# Reviewing a minibinder against a tetratricopeptide repeat-containing protein

This site on a tetratricopeptide repeat-containing protein asks a binder to cover an uneven, largely nonpolar surface. Its helices place bulky aromatic rings beside glycines, which leave the backbone exposed. A binder has to fit both kinds of surface without burying polar groups that have no partner.

The target sequence is: MKHLIIIATLIVSGLVNAQTSYEKGMEKAFDFWRSNNPTEASNLFERIAAAETDNWLPPYYAAQINVLYSFGEQDEEKLSAQLKKAQDLINDATAISKENPEILVLQALLHTAWVAYDGATYGMTLSGKVVELYAKAAKLAPNNPRVVFCKAEWDMGGAKYFGQDTTPFCKDIERAIELFANFKPETPFHPNWGKERAEQVLATCKQ

The starting binder, 78 residues long, is: DDDDDDDDDDDKSISFFLAFYQMFPALQQLKKLKENGDDDDSDETKKIRKKVKKFKKFLKDFRNSMAKWSESFVNDPQ

Backbone model:
Amino acid sequence: MKHLIIIATLIVSGLVNAQTSYEKGMEKAFDFWRSNNPTEASNLFERIAAAETDNWLPPYYAAQINVLYSFGEQDEEKLSAQLKKAQDLINDATAISKENPEILVLQALLHTAWVAYDGATYGMTLSGKVVELYAKAAKLAPNNPRVVFCKAEWDMGGAKYFGQDTTPFCKDIERAIELFANFKPETPFHPNWGKERAEQVLATCKQ
Amino acid sequence: DDDDDDDDDDDKSISFFLAFYQMFPALQQLKKLKENGDDDDSDETKKIRKKVKKFKKFLKDFRNSMAKWSESFVNDPQ
Repeated sequence: MKHLIIIATLIVSGLVNAQTSYEKGMEKAFDFWRSNNPTEASNLFERIAAAETDNWLPPYYAAQINVLYSFGEQDEEKLSAQLKKAQDLINDATAISKENPEILVLQALLHTAWVAYDGATYGMTLSGKVVELYAKAAKLAPNNPRVVFCKAEWDMGGAKYFGQDTTPFCKDIERAIELFANFKPETPFHPNWGKERAEQVLATCKQ
Repeated sequence: DDDDDDDDDDDKSISFFLAFYQMFPALQQLKKLKENGDDDDSDETKKIRKKVKKFKKFLKDFRNSMAKWSESFVNDPQ
């Protein structure tokens, strides 16, 4: 009787405190990223994606790292490899979660990376696709703060180039910041980024 | 179909596309001159070079801003 109770208590305590392999892996990948090891983080997200074939978050984050760090890449061959890998990972995430506004935003950022690197080659074709992706994301999730902000930043970039009034887009960014403040991630690792960038971009509106 | 409910948002959303569409002929012309090794120093060609240089600088500055933001992602990557 006492030995059965002790064993049952230890088993229950162990189960209550245990993280899943998925949770441990995701935490470790984010720890690599926070420690300025984005390559290790991306590699771990890819390994998690191979084990978690019904979860769009691991391939999403692996792709995001490749997109984000392509903006600083000076070598065309390395940049092309990063963005091709990111496209494959976005395709994997999209196959798992169709019409996902977070993935549509990431696809738009991938195209933005090409446009910003070589606008002469990619600008006309890929800028049109960015417009379509943000229009679709806005219809699906008009109150998603990343959708509202990333679309507004893109539109404001065009207005700035033409010397047009940026006030409407600055108002959209203010709305996005309010949406960020009230955003509640659906799961522990759901994307929650963008507020800091939105505040930085909004600061340029007061010039 | 006469669905007109999204026209205003679509106009705002295509501003960068319009920039590339308007600049595309100038970009093609300067690419062609560079490939042939020719330098046309006419006033028209100088104005086109100046416009394209400003456009490329605008894109480079945007790309550098994105690179700096990407480096800061370590502070809150989720």

All structures and binding effects described here are computed, and none has been measured. Each variant is built on the parent sequence, the best design up to that point, and compared with it.

## The entrance to helix 2 and the face of helix 3

Upon I14N/S15P, the complex with the target is predicted to form more readily. The binder's I14, in the loop before helix 2, has no stable contact, whereas N14 lies against the target's V131 and hydrogen-bonds to W154 and D155. P15 keeps the serine's contact with target G158 and adds A159. The amide finds polar partners and proline often suits the start of a helix, so either mutation could contribute. Both enter the parent sequence.

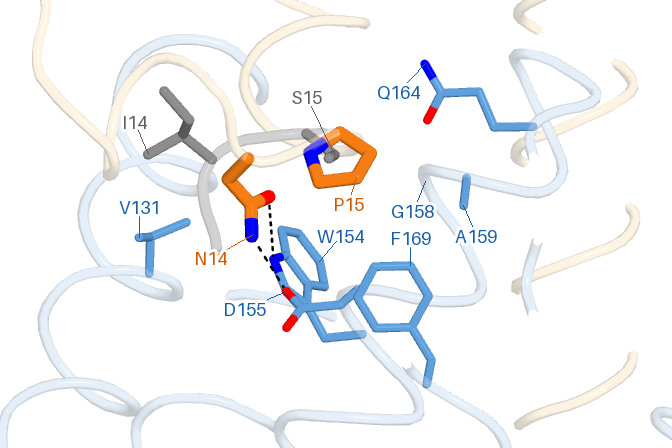
I14N/S15P near target V131, W154, D155 and G158, with old side chains in gray, new ones in orange and target residues in blue. The close-ups each come from a single predicted structure, whose polar contacts are dashed; only those that persist from model to model count as bonds in the text.

Carrying S70A, the binder is expected to bind like the parent sequence. In helix 3, S70 touches target L68 and hydrogen-bonds to its backbone. Alanine loses that bond but still touches L68, and its own backbone bonds to target Y69. The hydroxyl appears dispensable, though with no gain the serine stays.

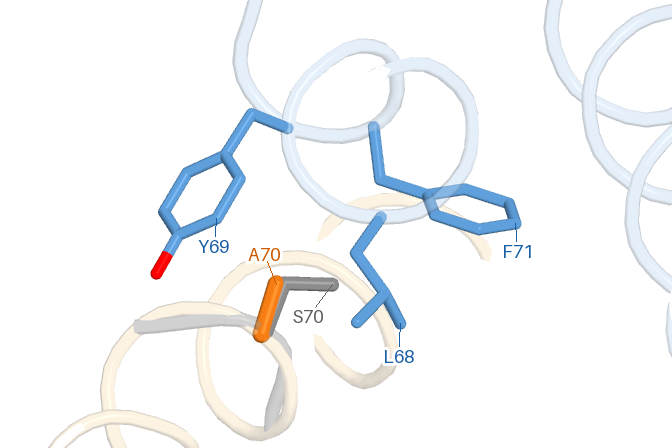
S70A beside target L68, Y69 and F71.

L59M, also in helix 3, has no net effect on modelled binding. Leucine only grazes target V115, A116 and G119, while the more flexible methionine settles against V115. Nearby, binder F62 gains target A116 and binder F58 loses G157, which suggests an even trade. L59 is retained.

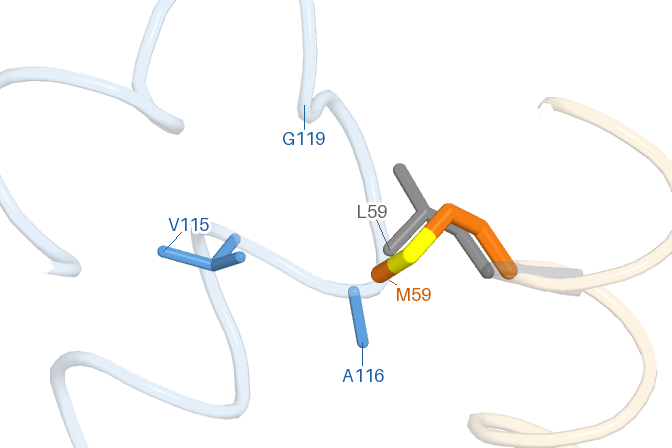
L59M beside target V115, A116 and G119.

## The aromatic face of helix 2

Upon F16M/A19R, the complex is predicted to form less readily. M16 reaches the same target residues as F16, namely W154, G157 and G158, but without a flat ring to lay over the glycines. A19 touches target Y161 and F162, whereas R19 keeps only F162, and binder L18 and Q22 both lose that ring. A long, charged side chain may crowd this patch, but the two effects cannot be separated. Neither mutation is kept.

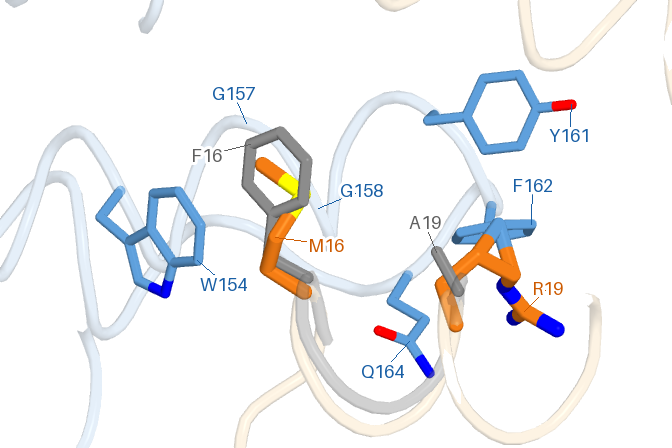
F16M/A19R with target W154, G157, G158, Y161 and F162.

Carrying F16L/Y21F, the binder is expected to bind worse than the parent sequence. L16 keeps target W154 and G158 but loses G157, while F21 meets M124 just as the tyrosine does. Poorer coverage of the glycines is a plausible cause, although the missing hydroxyl at 21 may also matter. The pair is dropped.

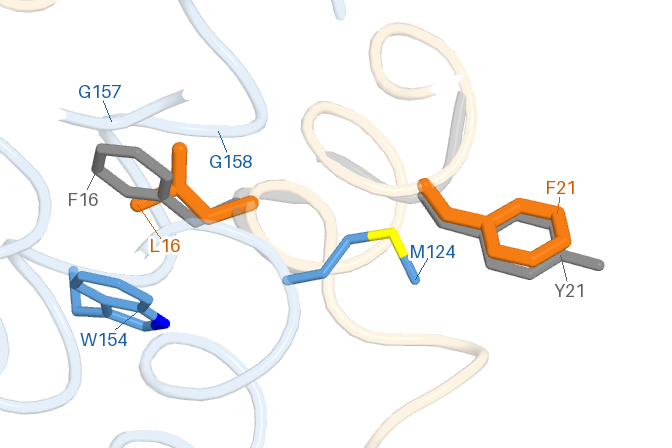
F16L/Y21F with target M124, W154, G157 and G158.

## Contacts around the target's W33 and F162

V74T leaves predicted binding unchanged. Late in helix 3, the binder's V74 rests on target W33, R34 and N36. Threonine has a similar branched shape and holds W33 and R34, but its hydroxyl finds no hydrogen bond to the target. Valine stays.

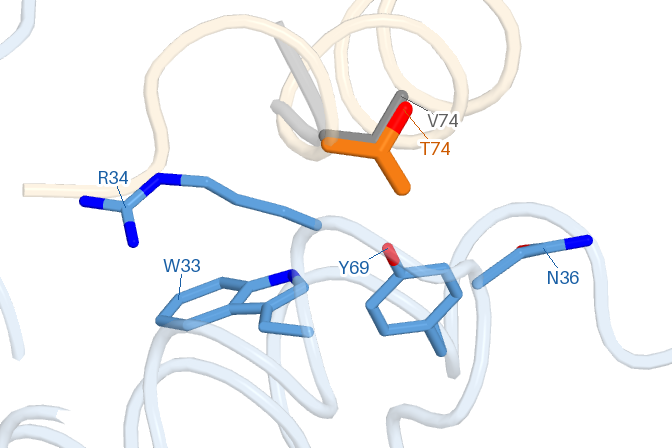
V74T beside target W33, R34 and N36.

Upon A19L, the modelled complex forms as readily as before. Like alanine, leucine touches target Y161 and F162. However, binder F55 loses Y161 and F58 loses G157, while F62 gains A116. Any benefit of the extra nonpolar bulk may be offset by these shifts, and the mutation is not adopted.

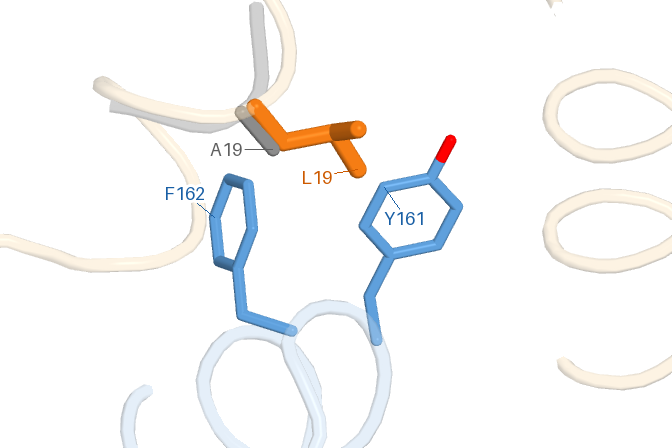
A19L against target Y161 and F162.

Carrying V74A, the binder is predicted to match the parent sequence. The smaller side chain keeps only target W33, giving up R34 and N36, while binder F73 picks up Q64. Those lost contacts seem to contribute little. The parent sequence is unchanged.

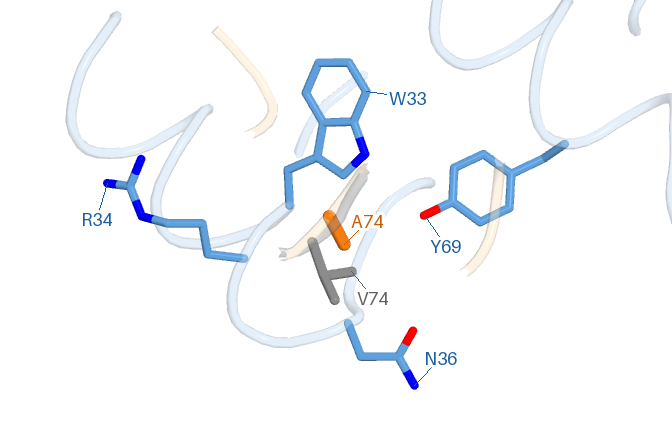
V74A beside target W33, R34 and N36.

## The C-terminal tail and neighbouring helix contacts

D39S/P77D impairs computed binding. Binder position 39 lies in a loop and makes no lasting target contact with either residue. In the tail, P77 sits against target F30, W33 and R34, but D77 moves over to W193, G194 and E196 and hydrogen-bonds to the backbone from G194 to R197. Binder Q78 also loses target P188 and F189, though it gains a bond to Y61. The new bonds probably fail to repay the lost aromatic packing, although D39S cannot be excluded as a cause. Both mutations are discarded.

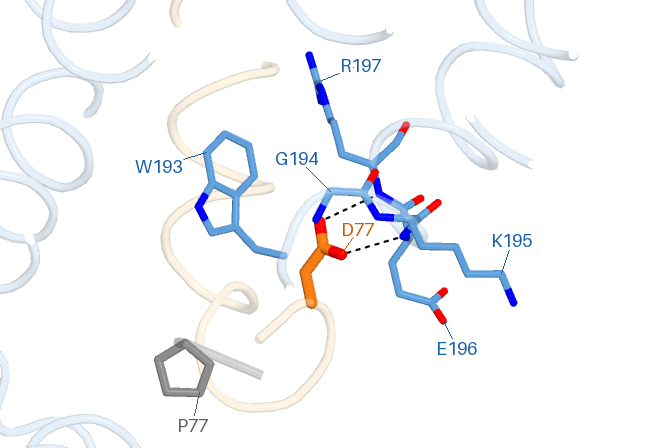
P77D near target W193, G194, K195, E196 and R197, with the old binder superimposed on the new pose.

Upon L18E, the complex is expected to form just as readily. Both side chains touch target F162 from helix 2. Glutamate can presumably offer its methylene groups to the ring while keeping its charge in water. L18 remains.

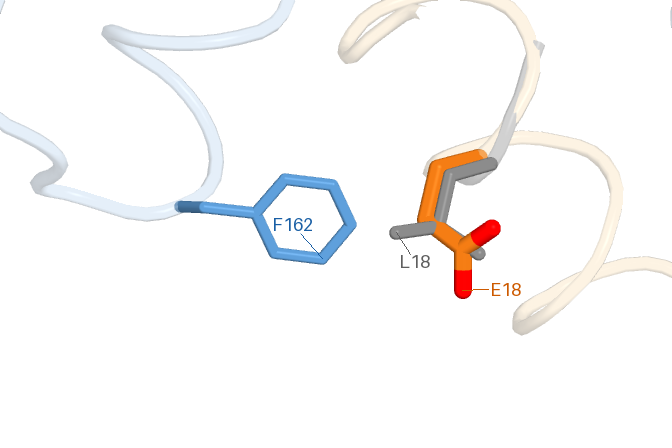
L18E beside target F162.

Carrying Q78N, the binder is predicted to bind about as well as the parent sequence. The terminal Q78 touches target F30 and F189, hydrogen-bonds to the backbone of P188 and H190, and pairs its own backbone with N192 and W193. Asparagine keeps F30, H190 and the backbone pairing, and trades the rest for bonds to Y61 and the F189 backbone. The shorter amide seems to find equivalent partners, and it is not taken forward.

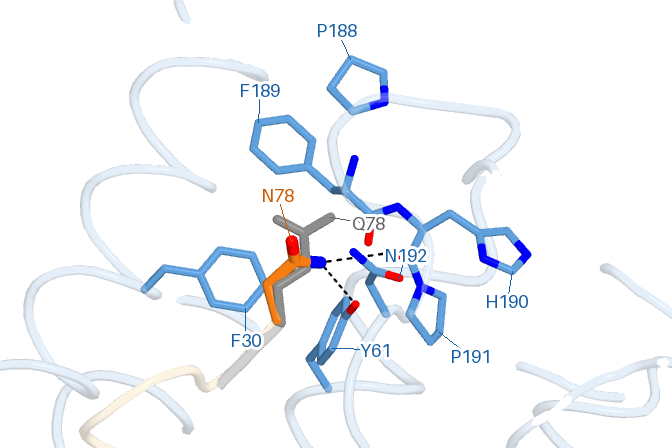
Q78N among target F30, Y61, P188, F189, H190 and N192.

V74Y produces no net change in modelled binding. The large ring touches the same target W33, R34 and N36 as valine. With alanine and threonine also tolerated, this position looks like an open edge and not a fitted pocket. V74 is retained.

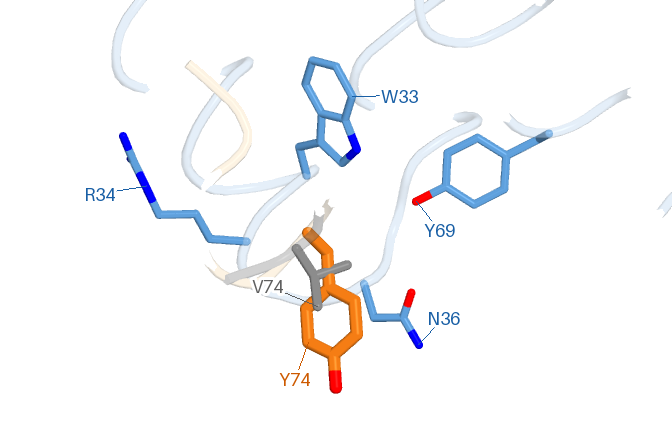
V74Y beside target W33, R34 and N36.

Upon A67N, the predicted complex forms as readily as that of the parent sequence. A67, in helix 3, touches target F71. Asparagine keeps that contact, reaches G72 and hydrogen-bonds to its backbone. The bond may only repay the cost of taking the amide out of water, and alanine stays.

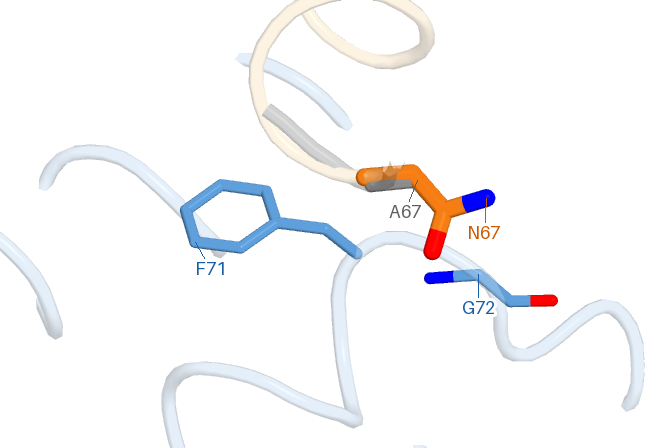
A67N beside target F71 and G72.

## Helix 2 and the tail at the target's aromatic patches

Carrying F16Y/P77S, the binder is expected to bind far worse than the parent sequence. Y16 keeps target W154, G157 and G158, but brings a hydroxyl with no hydrogen-bond partner on the target. S77 leaves F30, W33 and R34 for W193. Binder Q78 also loses target F30, V74 loses N36, and R63 loses Y117. As with D77, the tail slips from its aromatic seat, but the large loss cannot be assigned to one mutation. Neither is kept.

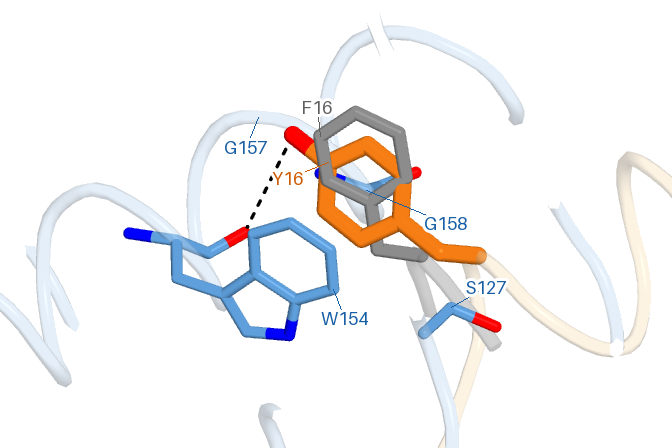
F16Y with target S127, W154, G157 and G158.

Q78M is neutral for computed binding. Methionine cannot make glutamine's side-chain bonds to target P188 and H190, yet it keeps F30, F189 and the backbone pairing with N192 and W193. That pairing is common to Q, N and M, so it may matter more than the side chain. Q78 stays.

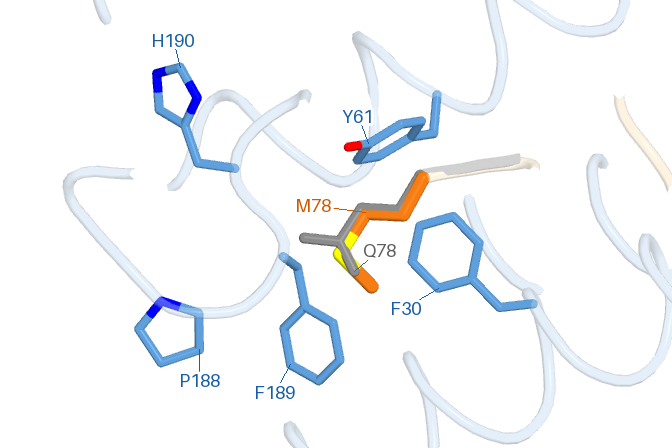
Q78M among target F30, Y61, P188, F189 and H190.

Upon A19V, the complex is predicted to form more readily. Valine touches the same target Y161 and F162 as alanine, and the contact changes appear in the binder's helix 3. F55 moves from target Y161 to G119 and A120, and L59 now rests on G119. Leucine at 19 also displaces F55, but without these gains, so valine's compact branch may let both helices seat better. A19V joins the parent sequence.

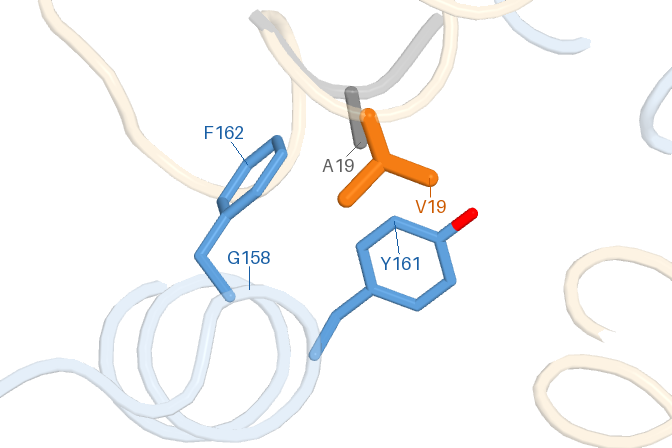
A19V with target G158, Y161 and F162.

Carrying F17M/S70L, the binder is predicted to bind worse than this updated parent sequence. F17 lies over target G128, and methionine extends to S127 and V131 as well. L70 touches target L68 and Y69 but lacks serine's hydrogen bond, while binder R63 loses Y117 and its bond to the F71 backbone. Since alanine at 70 is tolerated, leucine's bulk or the lost ring at 17 is a likelier cause than the missing hydroxyl. The pair is not adopted.

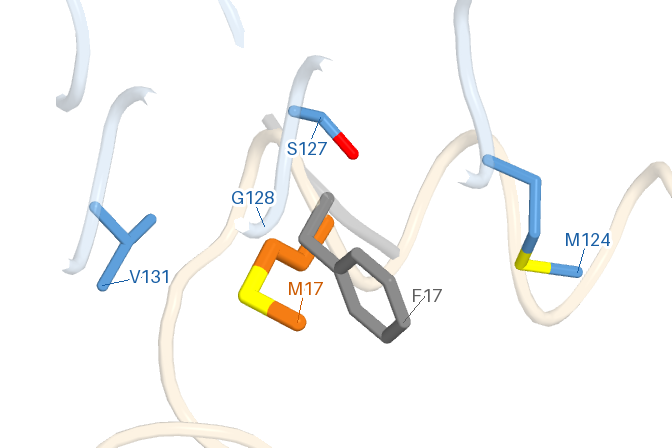
F17M with target M124, S127, G128 and V131.

## What the site asks of a binder

The best design carries I14N/S15P/A19V and is predicted to bind better than the start, with a confidently modelled interface.

Its sequence is: DDDDDDDDDDDKSNPFFLVFYQMFPALQQLKKLKENGDDDDSDETKKIRKKVKKFKKFLKDFRNSMAKWSESFVNDPQ

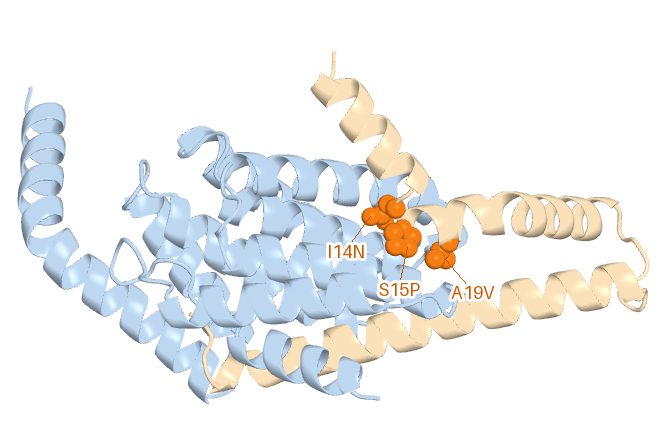
The final complex, with the target in pale blue, the binder in pale orange and side chains that differ from the start as orange spheres.

The predictions favor asparagine at binder position 14, bonding to target W154 and D155, together with proline at 15. At 19 they favor a small, branched nonpolar residue against Y161 and F162, where valine helps and leucine does not. They also favor keeping binder F16 and F17 over the target's glycines and P77 against F30, W33 and R34. Every variant replacing one of these is predicted to bind worse, though each carries a second mutation.

Binder F20, F62, R63, W69 and F73 carry much of the remaining modelled interface, supplying aromatic surface and, from R63, hydrogen bonds to the target backbone. They are never mutated, so their importance is inferred from contacts alone. Positions 18, 59, 67, 74 and 78 accept the substitutions tried without predicted gain. The changes to treat warily are arginine at 19, a bulky residue at 70, loss of the plain phenyl rings at 16 and 17, and polar replacements for P77 that let the tail leave the target's aromatic patch.